# Supplementary note: side-chain swaps in a helical minibinder for Mini-ribonuclease 3

## The target and its site

The target was Mini-ribonuclease 3 from the bacterium *Abyssicoccus albus*, a member of the ribonuclease III family of RNA-cutting enzymes. The sequence used may represent one domain of the protein.

Target sequence: MNEYNILTLAFMGDSVYDLYVRHHVIKSLKAKPNALQREATIYVSAKSQSKTAQYLIDSNFLNEDELDIFKRGKNAKIHSKAKNASVMDYRMSTGFEAVLGSLYMSHQIERLEQIVIHSIEYVEQEVK

The binder was a small helical protein of 88 residues.

Starting binder sequence: MKSYSNKDIDELVSLVIDGGDDDDKLIKFAKKLLKKVKKEDLDEFLYKFVNKLYEVVIERGIDKEEVKKKLALVLAIHYEEIKKKEAQ

Predicted structure:
Amino acid sequence: MNEYNILTLAFMGDSVYDLYVRHHVIKSLKAKPNALQREATIYVSAKSQSKTAQYLIDSNFLNEDELDIFKRGKNAKIHSKAKNASVMDYRMSTGFEAVLGSLYMSHQIERLEQIVIHSIEYVEQEVK
Amino acid sequence: MKSYSNKDIDELVSLVIDGGDDDDKLIKFAKKLLKKVKKEDLDEFLYKFVNKLYEVVIERGIDKEEVKKKLALVLAIHYEEIKKKEAQ
């Protein structure tokens, strides 16, 4: 059984989500290089990820194993904090990222993409 | 017996952190390295690499945003190598 450090999984998931979001923003919004970071931040900020995670939980989109991983990430000891995020937003975002990292490491790529797509759709509904 | 060493991990971490703007060097090195790592060792290699990278980022106080793109490149190369080895 592979027992991975939850913060390492979150660190990995952060990069995974960022890659998917940037691909989406380029493809859908035709963002120029100097606008790419601003457009991506709408999705990847700790505050946005926190709201997204809460939505996924409230809508029962996460299965039992994924919820357990989320809780482990949320409850992990904080080593750093995003500049413009509350402690709770940072904890929620760490839980969200841990789920994505865990799915990547367990080779559940279809499920990973399903969660990412649903998350992007949610964020876009909230911005509009 | 492992098909990679801690030195391999340290070299890849160094390229991500200290490699500057030369993404081609990182890509070439990562592809060569992961190709030689056996299928059964790839996930352990990736985990140890990411864990060591995270430790260095925290220790040196590096902004995670500075390494995020390079980490994503390594993840993409790892994913492609897994797919290749699973098809064999």

Every structure and every binding outcome below was computed from predicted models, and none was measured. Whether any of these designs binds in reality is unknown.

The site on the target was mostly helical. One stretch, from L7 to R22, offered a greasy strip (L7, F11, M12, V16, L19) edged by polar and charged residues (T8, D14, S15, D18, R22). A second patch held Y104, M105 and I109, with H107 in a loop beside it, and the loop residues E3, Y4 and N5 lay at another edge. The binder met this surface with its helices 3 and 4. From helix 3, L46, Y47, V50, L53 and Y54 faced the target; from helix 4, K64, V67, K68, L71, L75, H78, Y79 and I82 did so. Each step below changed one or two binder residues in the best design so far.

## Helix 4 over F11 and S15, and helix 3 beside Y4

The first step made the swap L71N on the binder: predicted binding was flat against the best design so far, and the swap was not carried forward. L71, on helix 4, had rested against target F11 and S15. N71 gave up F11 but formed a hydrogen bond with S15, and the neighboring L75 also came to touch S15. The new polar bond probably made up for the lost greasy contact.

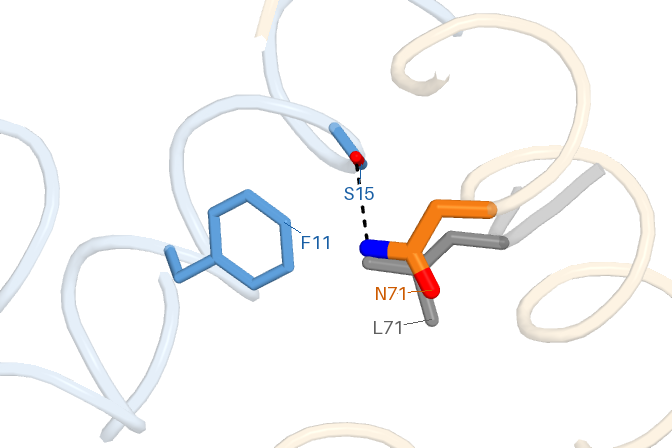
Close-up of L71N, with the old side chain in gray, the new one in orange and target residues F11 and S15 in blue. The close-ups each come from a single predicted structure, whose polar contacts are dashed; the text goes by what most predictions agree on, which may be fewer bonds.

Next, the Y47Q/I82Y variant was modeled, and the predicted verdict was detrimental; neither swap was kept. On helix 3, Y47 had leaned on target Y4 and T8 while its side chain hydrogen-bonded to the backbone of N5. Q47 lost all of that and made only a faint contact with M105. At position 82 on helix 4, tyrosine still met H107, as isoleucine had. Elsewhere, L46 and H78 both lost their hold on Y104. The missing tyrosine contacts are a likely cause, though the pair was not separated.

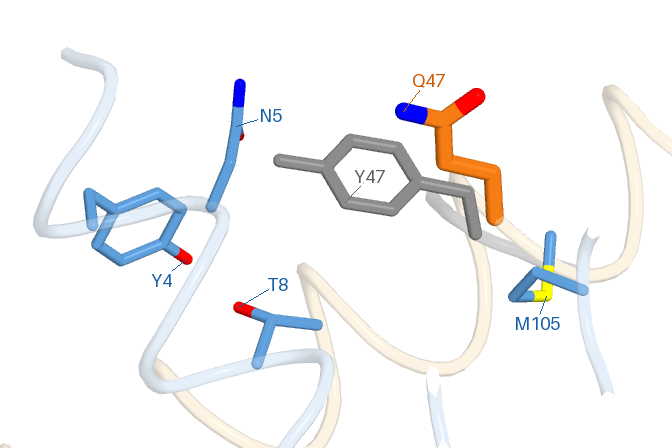
Close-up of Y47Q, with target residues Y4, N5, T8 and M105.

The step after that paired L53K with E86S in the binder, a combination expected to lower affinity for the target by a large margin. It was dropped. L53, on helix 3, had sat against target F11, while E86, toward the end of helix 4, had made no steady contact. In the variant, neither new side chain could be placed reliably. A charged lysine is a poor match for the ring of F11, which may be why the modeled interface came apart, but the two swaps were tested only together.

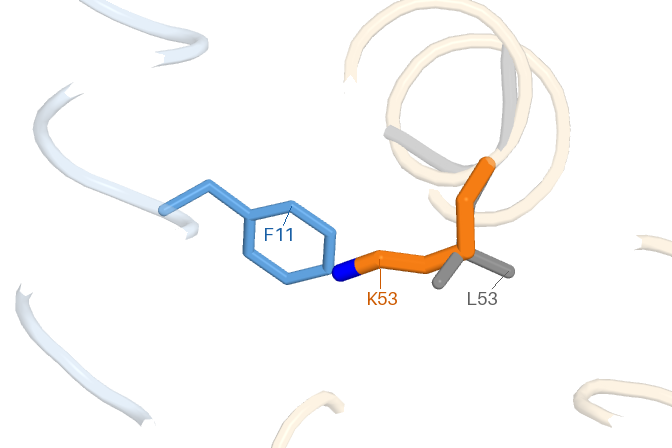
Close-up of L53K laid onto the pose of the earlier design, with target residue F11.

It was the Y47M variant whose binding to the target was assessed in the following step, and that binding was predicted to be weaker than that of the best design so far, which stayed as it was. M47 was well buried: it kept target Y4 and T8 and added L9 and M105. What it could not keep was the side-chain hydrogen bond to the backbone of N5. As a single swap with no shortage of greasy contact, it points to that lost bond as the likely cost.

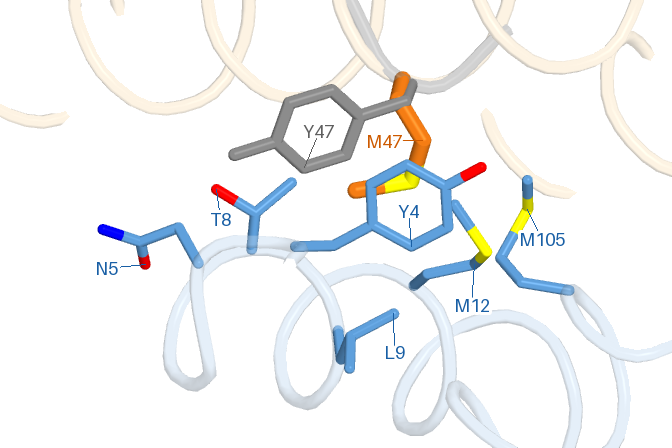
Close-up of Y47M, with target residues Y4, N5, T8, L9, M12 and M105.

## Around M12, Y104 and M105

L46A/Y54F on the binder: predicted binding was far down against the best design so far, and both swaps were discarded. On helix 3, L46 had filled the space against target M12, Y104 and M105, whereas A46 made only slight contact with Y4 and M105. F54 held the same two partners as Y54, L7 and F11. The contacts therefore suggest that the small alanine left a gap, although the pairing prevents a firm assignment.

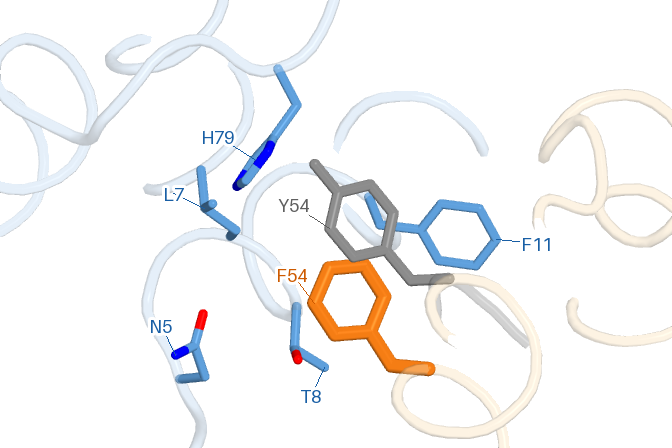
Close-up of Y54F, with target residues N5, L7, T8, F11 and H79.

The V67Y/L75A variant came next, and its predicted verdict was detrimental, so the best design so far was unchanged. Both positions lie on helix 4. Y67 still touched target F11, as V67 had. A75 kept its backbone hydrogen bond to Y104 and rested against that residue, but no longer reached M12; L46 lost M12 as well. K64 gained a salt bridge with D14 while losing F11, and V57 moved onto F11. The shorter side chain at 75 may have left M12 poorly covered, but V67Y could also have contributed.

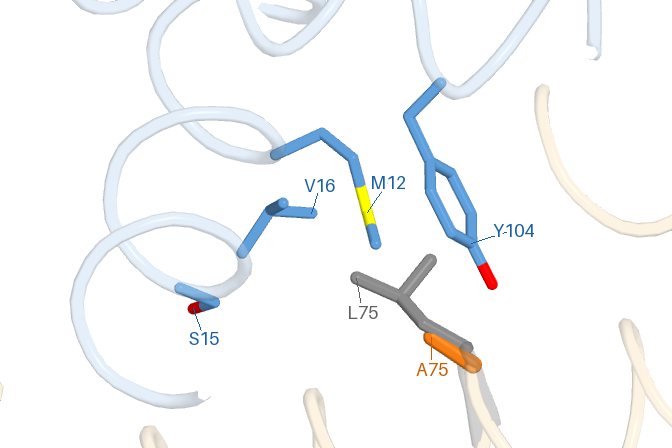
Close-up of L75A, with target residues M12, S15, V16 and Y104.

L75H in the binder was expected to lower affinity for the target, and by a wide margin; leucine was retained. H75 still contacted M12, added V16 and preserved the backbone hydrogen bond to Y104. Around it, V67 lost F11 and K68 lost S15. This swap stood alone, so the predicted loss belongs to it. A polar ring is probably a worse neighbor than leucine for the greasy side chains of M12 and V16.

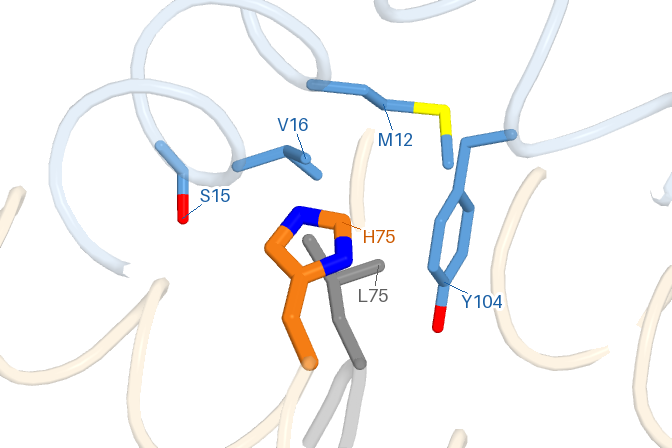
Close-up of L75H, with target residues M12, S15, V16 and Y104.

It was the L46R/A72I variant whose binding was assessed next, and that binding was predicted to be far weaker than that of the best design so far. Neither swap was adopted. R46 kept M105 but lost M12 and Y104. On helix 4, I72 held L19, the partner of A72, and added D18. The disturbance spread along helix 3: D43 lost its hydrogen bond to H107, and Y47 lost both T8 and its bond to N5. Placing a large, charged side chain in a greasy spot is a plausible cause, with the share due to A72I unknown.

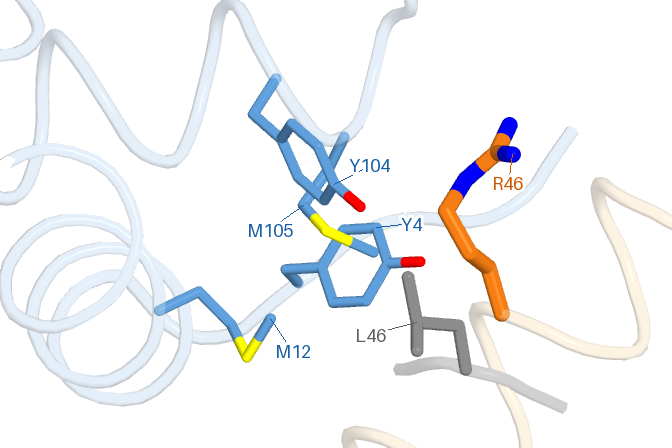
Close-up of L46R, with target residues Y4, M12, Y104 and M105.

## Helix 3 from Y4 to F11

Y47F on the binder: predicted binding was down against the best design so far, and tyrosine stayed. The swap removed little more than a hydroxyl group. F47 still lay against target Y4 and T8, and touched N5 too, but the side-chain hydrogen bond to the N5 backbone was gone. With the aromatic contact preserved, the loss of that bond is the simplest explanation.

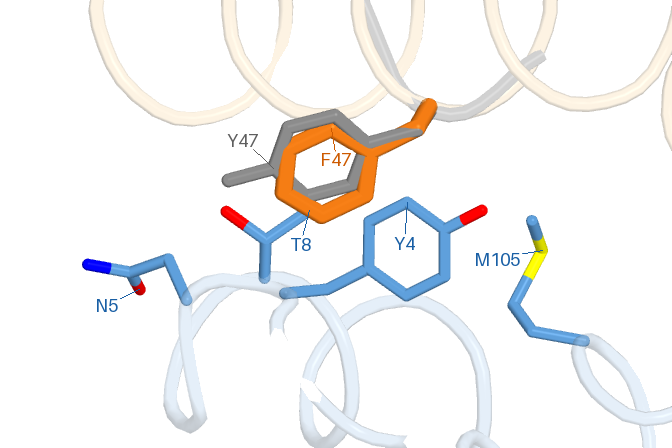
Close-up of Y47F, with target residues Y4, N5, T8 and M105.

The L53R/K64I variant was then modeled, with a strongly detrimental predicted verdict, and it was set aside. L53 on helix 3 and K64 at the start of the helix 4 contacts had both rested against target F11. Neither R53 nor I64 could be placed with confidence. A charge in place of leucine beside F11 may again be to blame, but the effect of K64I cannot be told apart.

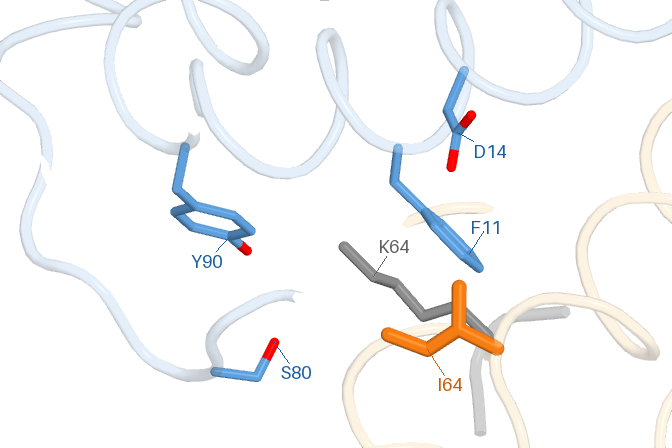
Close-up of K64I laid onto the pose of the earlier design, with target residues F11, D14, S80 and Y90.

Y54R in the binder was expected to raise affinity for the target. It was carried forward, and the best design so far now held R54. Y54 had covered target L7 and F11; R54 kept both and reached T8. Nearby, K64 gained a salt bridge with D14, while V50 and V67 withdrew from F11. These gains and losses do not settle why the arginine was favored, though its long, flexible chain evidently suited this surface.

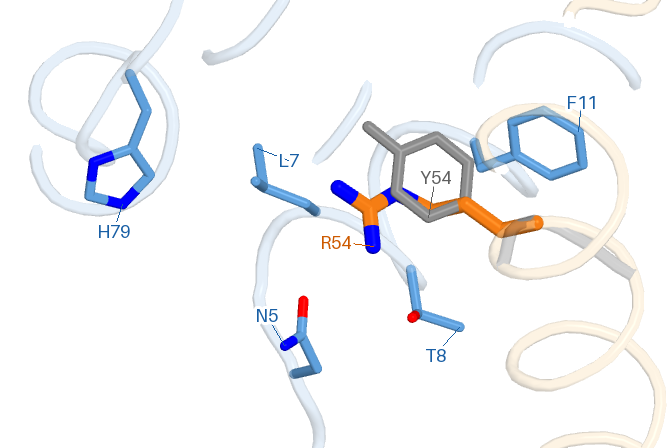
Close-up of Y54R, with target residues N5, L7, T8, F11 and H79.

## The F11 and D14 neighborhood

It was the K64F variant, built on the R54 design, whose binding was assessed next, and that binding was predicted to be weaker than that of the best design so far. Lysine was kept. K64 had combined contact with target F11 and a salt bridge to D14. F64 touched both residues but carried no charge, and V57 also moved onto F11. Extra greasy contact was thus no remedy; removing a positive charge beside an acidic residue probably mattered more.

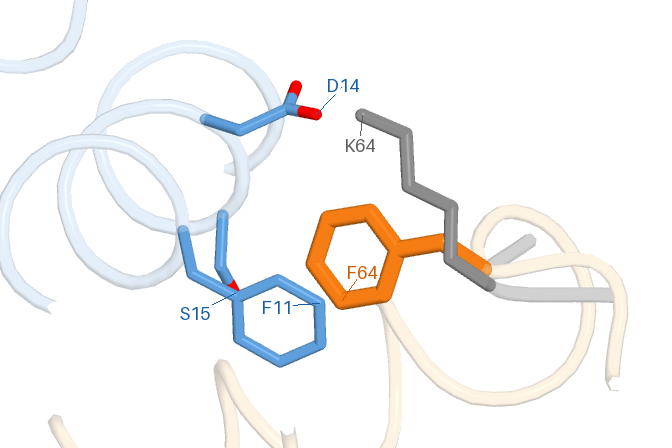
Close-up of K64F, with target residues F11, D14 and S15.

R54W on the binder: predicted binding was down against the best design so far, and R54 remained. The tryptophan held target F11 but lost L7 and T8. V50 returned to F11, and K68 gained a salt bridge with D18, yet neither offset the change. The bulky ring probably fitted this spot less well, leaving L7 uncovered.

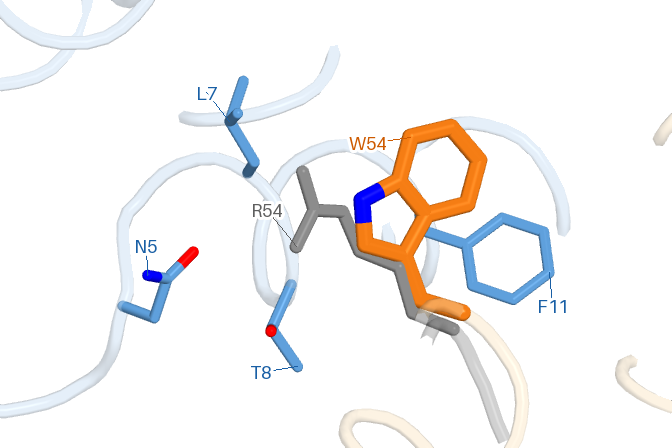
Close-up of R54W, with target residues N5, L7, T8 and F11.

## From M105 across to R22

The L46V/K69Q variant followed, and its predicted verdict was beneficial. Both swaps were carried forward, joining R54 in the best design so far. On helix 3, V46 kept target M105 but gave up M12 and Y104. On helix 4, K69 had placed its positive charge near the like-charged R22, whereas the neutral Q69 rested against it. A72 also gained S15. Relief of that repulsion is a reasonable explanation, but the swaps came together and neither can claim the gain.

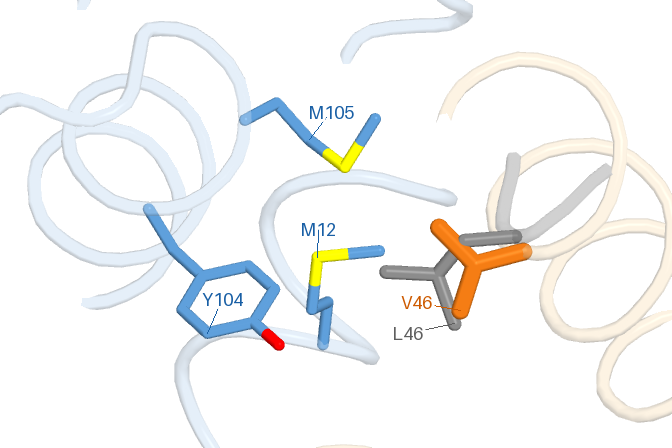
Close-up of L46V, with target residues M12, Y104 and M105.

## The L7 and F11 face

R54L in the binder was expected to leave affinity for the target about where it was, and it was not adopted. L54 covered target L7 and F11, just as R54 did in this design. V50 and V67 came back onto F11, while K64 lost its salt bridge with D14. Greasy contact probably balanced the lost ionic one. It also follows that position 54 did not need a charge.

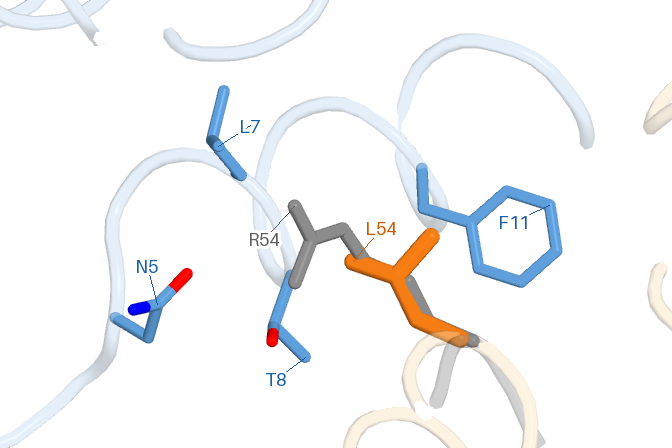
Close-up of R54L, with target residues N5, L7, T8 and F11.

It was the K39L/R54L variant whose binding was assessed after that, and that binding was predicted to be on par with that of the best design so far, which was left unchanged. K39, on helix 3, made no steady contact with the target, and neither did L39. L54 again covered L7 and F11, with V50 and V67 returning to F11. The K64 bridge to D14 was lost, as were N51's contact with T8 and Q69's with R22. The balance was probably the same as for R54L alone.

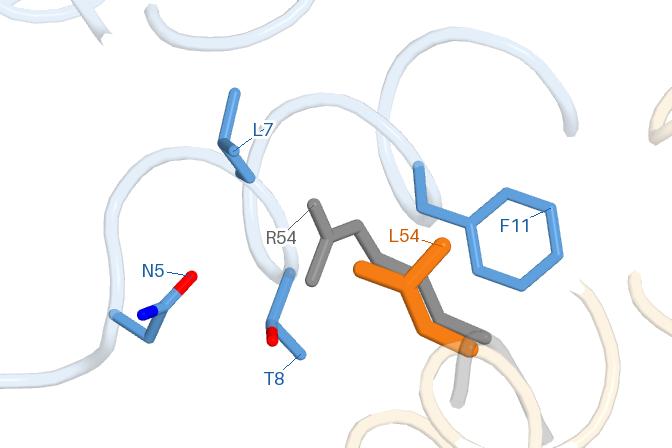
Close-up of R54L in the K39L/R54L variant, with target residues N5, L7, T8 and F11.

## The Y4 and N5 corner

Y47Q/K48L on the binder: predicted binding was down against the best design so far, and neither swap was kept. Q47 held on to target Y4 but lost T8 and the hydrogen bond to the N5 backbone. Position 48 on helix 3 made no steady contact before or after. V46 also let go of M105, while E65 no longer sat near the like-charged D14. The lost tyrosine contacts are the likeliest cause, though K48L was not tested alone.

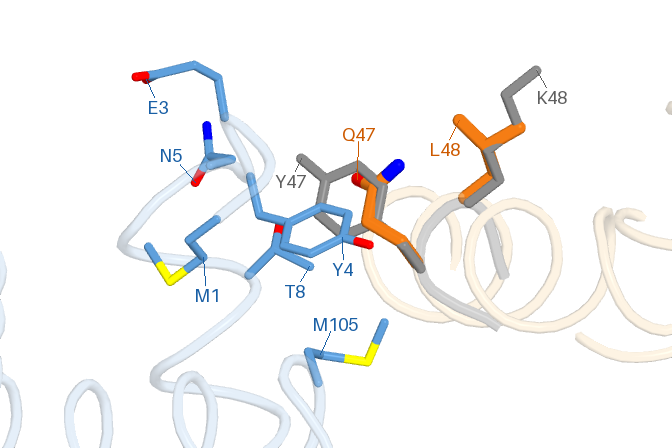
Close-up of Y47Q and K48L, with target residues M1, E3, Y4, N5, T8 and M105.

## The overall best design

The overall best design carried L46V, Y54R and K69Q, and was predicted to bind better than the starting binder.

Final binder sequence: MKSYSNKDIDELVSLVIDGGDDDDKLIKFAKKLLKKVKKEDLDEFVYKFVNKLREVVIERGIDKEEVKQKLALVLAIHYEEIKKKEAQ

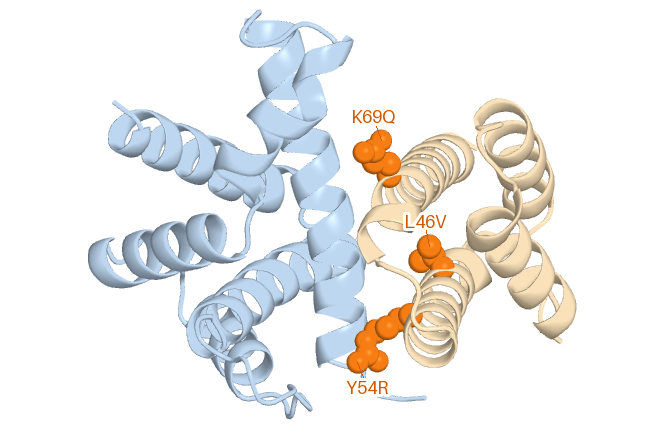
The whole complex, with the target in pale blue, the binder in pale orange and the side chains that differ from the start as orange spheres.

## What this target wants from a binder

The predictions favor a binder that lays two helices along the L7 to R22 stretch and reaches across to Y104, M105 and H107. The clearest requirement was tyrosine at position 47, which combined contact with Y4 and T8 and a side-chain hydrogen bond to the N5 backbone. Methionine and phenylalanine each kept the greasy part and were still predicted to be worse; glutamine fared no better in either pairing.

Leucine at 75 was favored over histidine, and probably over alanine, to cover M12. Leucine at 53 appeared to need its greasy character against F11, since both variants with a charge there fell apart in the models, though each carried a second swap. Position 46 seemed to want a modest greasy side chain: valine appeared in a favored pair, while alanine and arginine appeared in strongly disfavored ones.

Position 54 accepted arginine or leucine over L7 and F11 equally well, and both were favored over tyrosine or tryptophan. Near D14, lysine at 64 was preferred to phenylalanine. K68 also formed a salt bridge there, but was never varied. Opposite R22, a neutral side chain at 69 looked preferable to lysine, with the doubt that it was tested alongside L46V. Position 71 was tolerant, accepting either a greasy leucine or an asparagine bonded to S15.

What the predictions advise against is a charge placed against F11 or M12, a side chain too small to cover M12, loss of the bond to N5, and a positive charge facing R22. More contact was not a reliable guide by itself: some swaps gained neighbors and were still predicted to bind less well.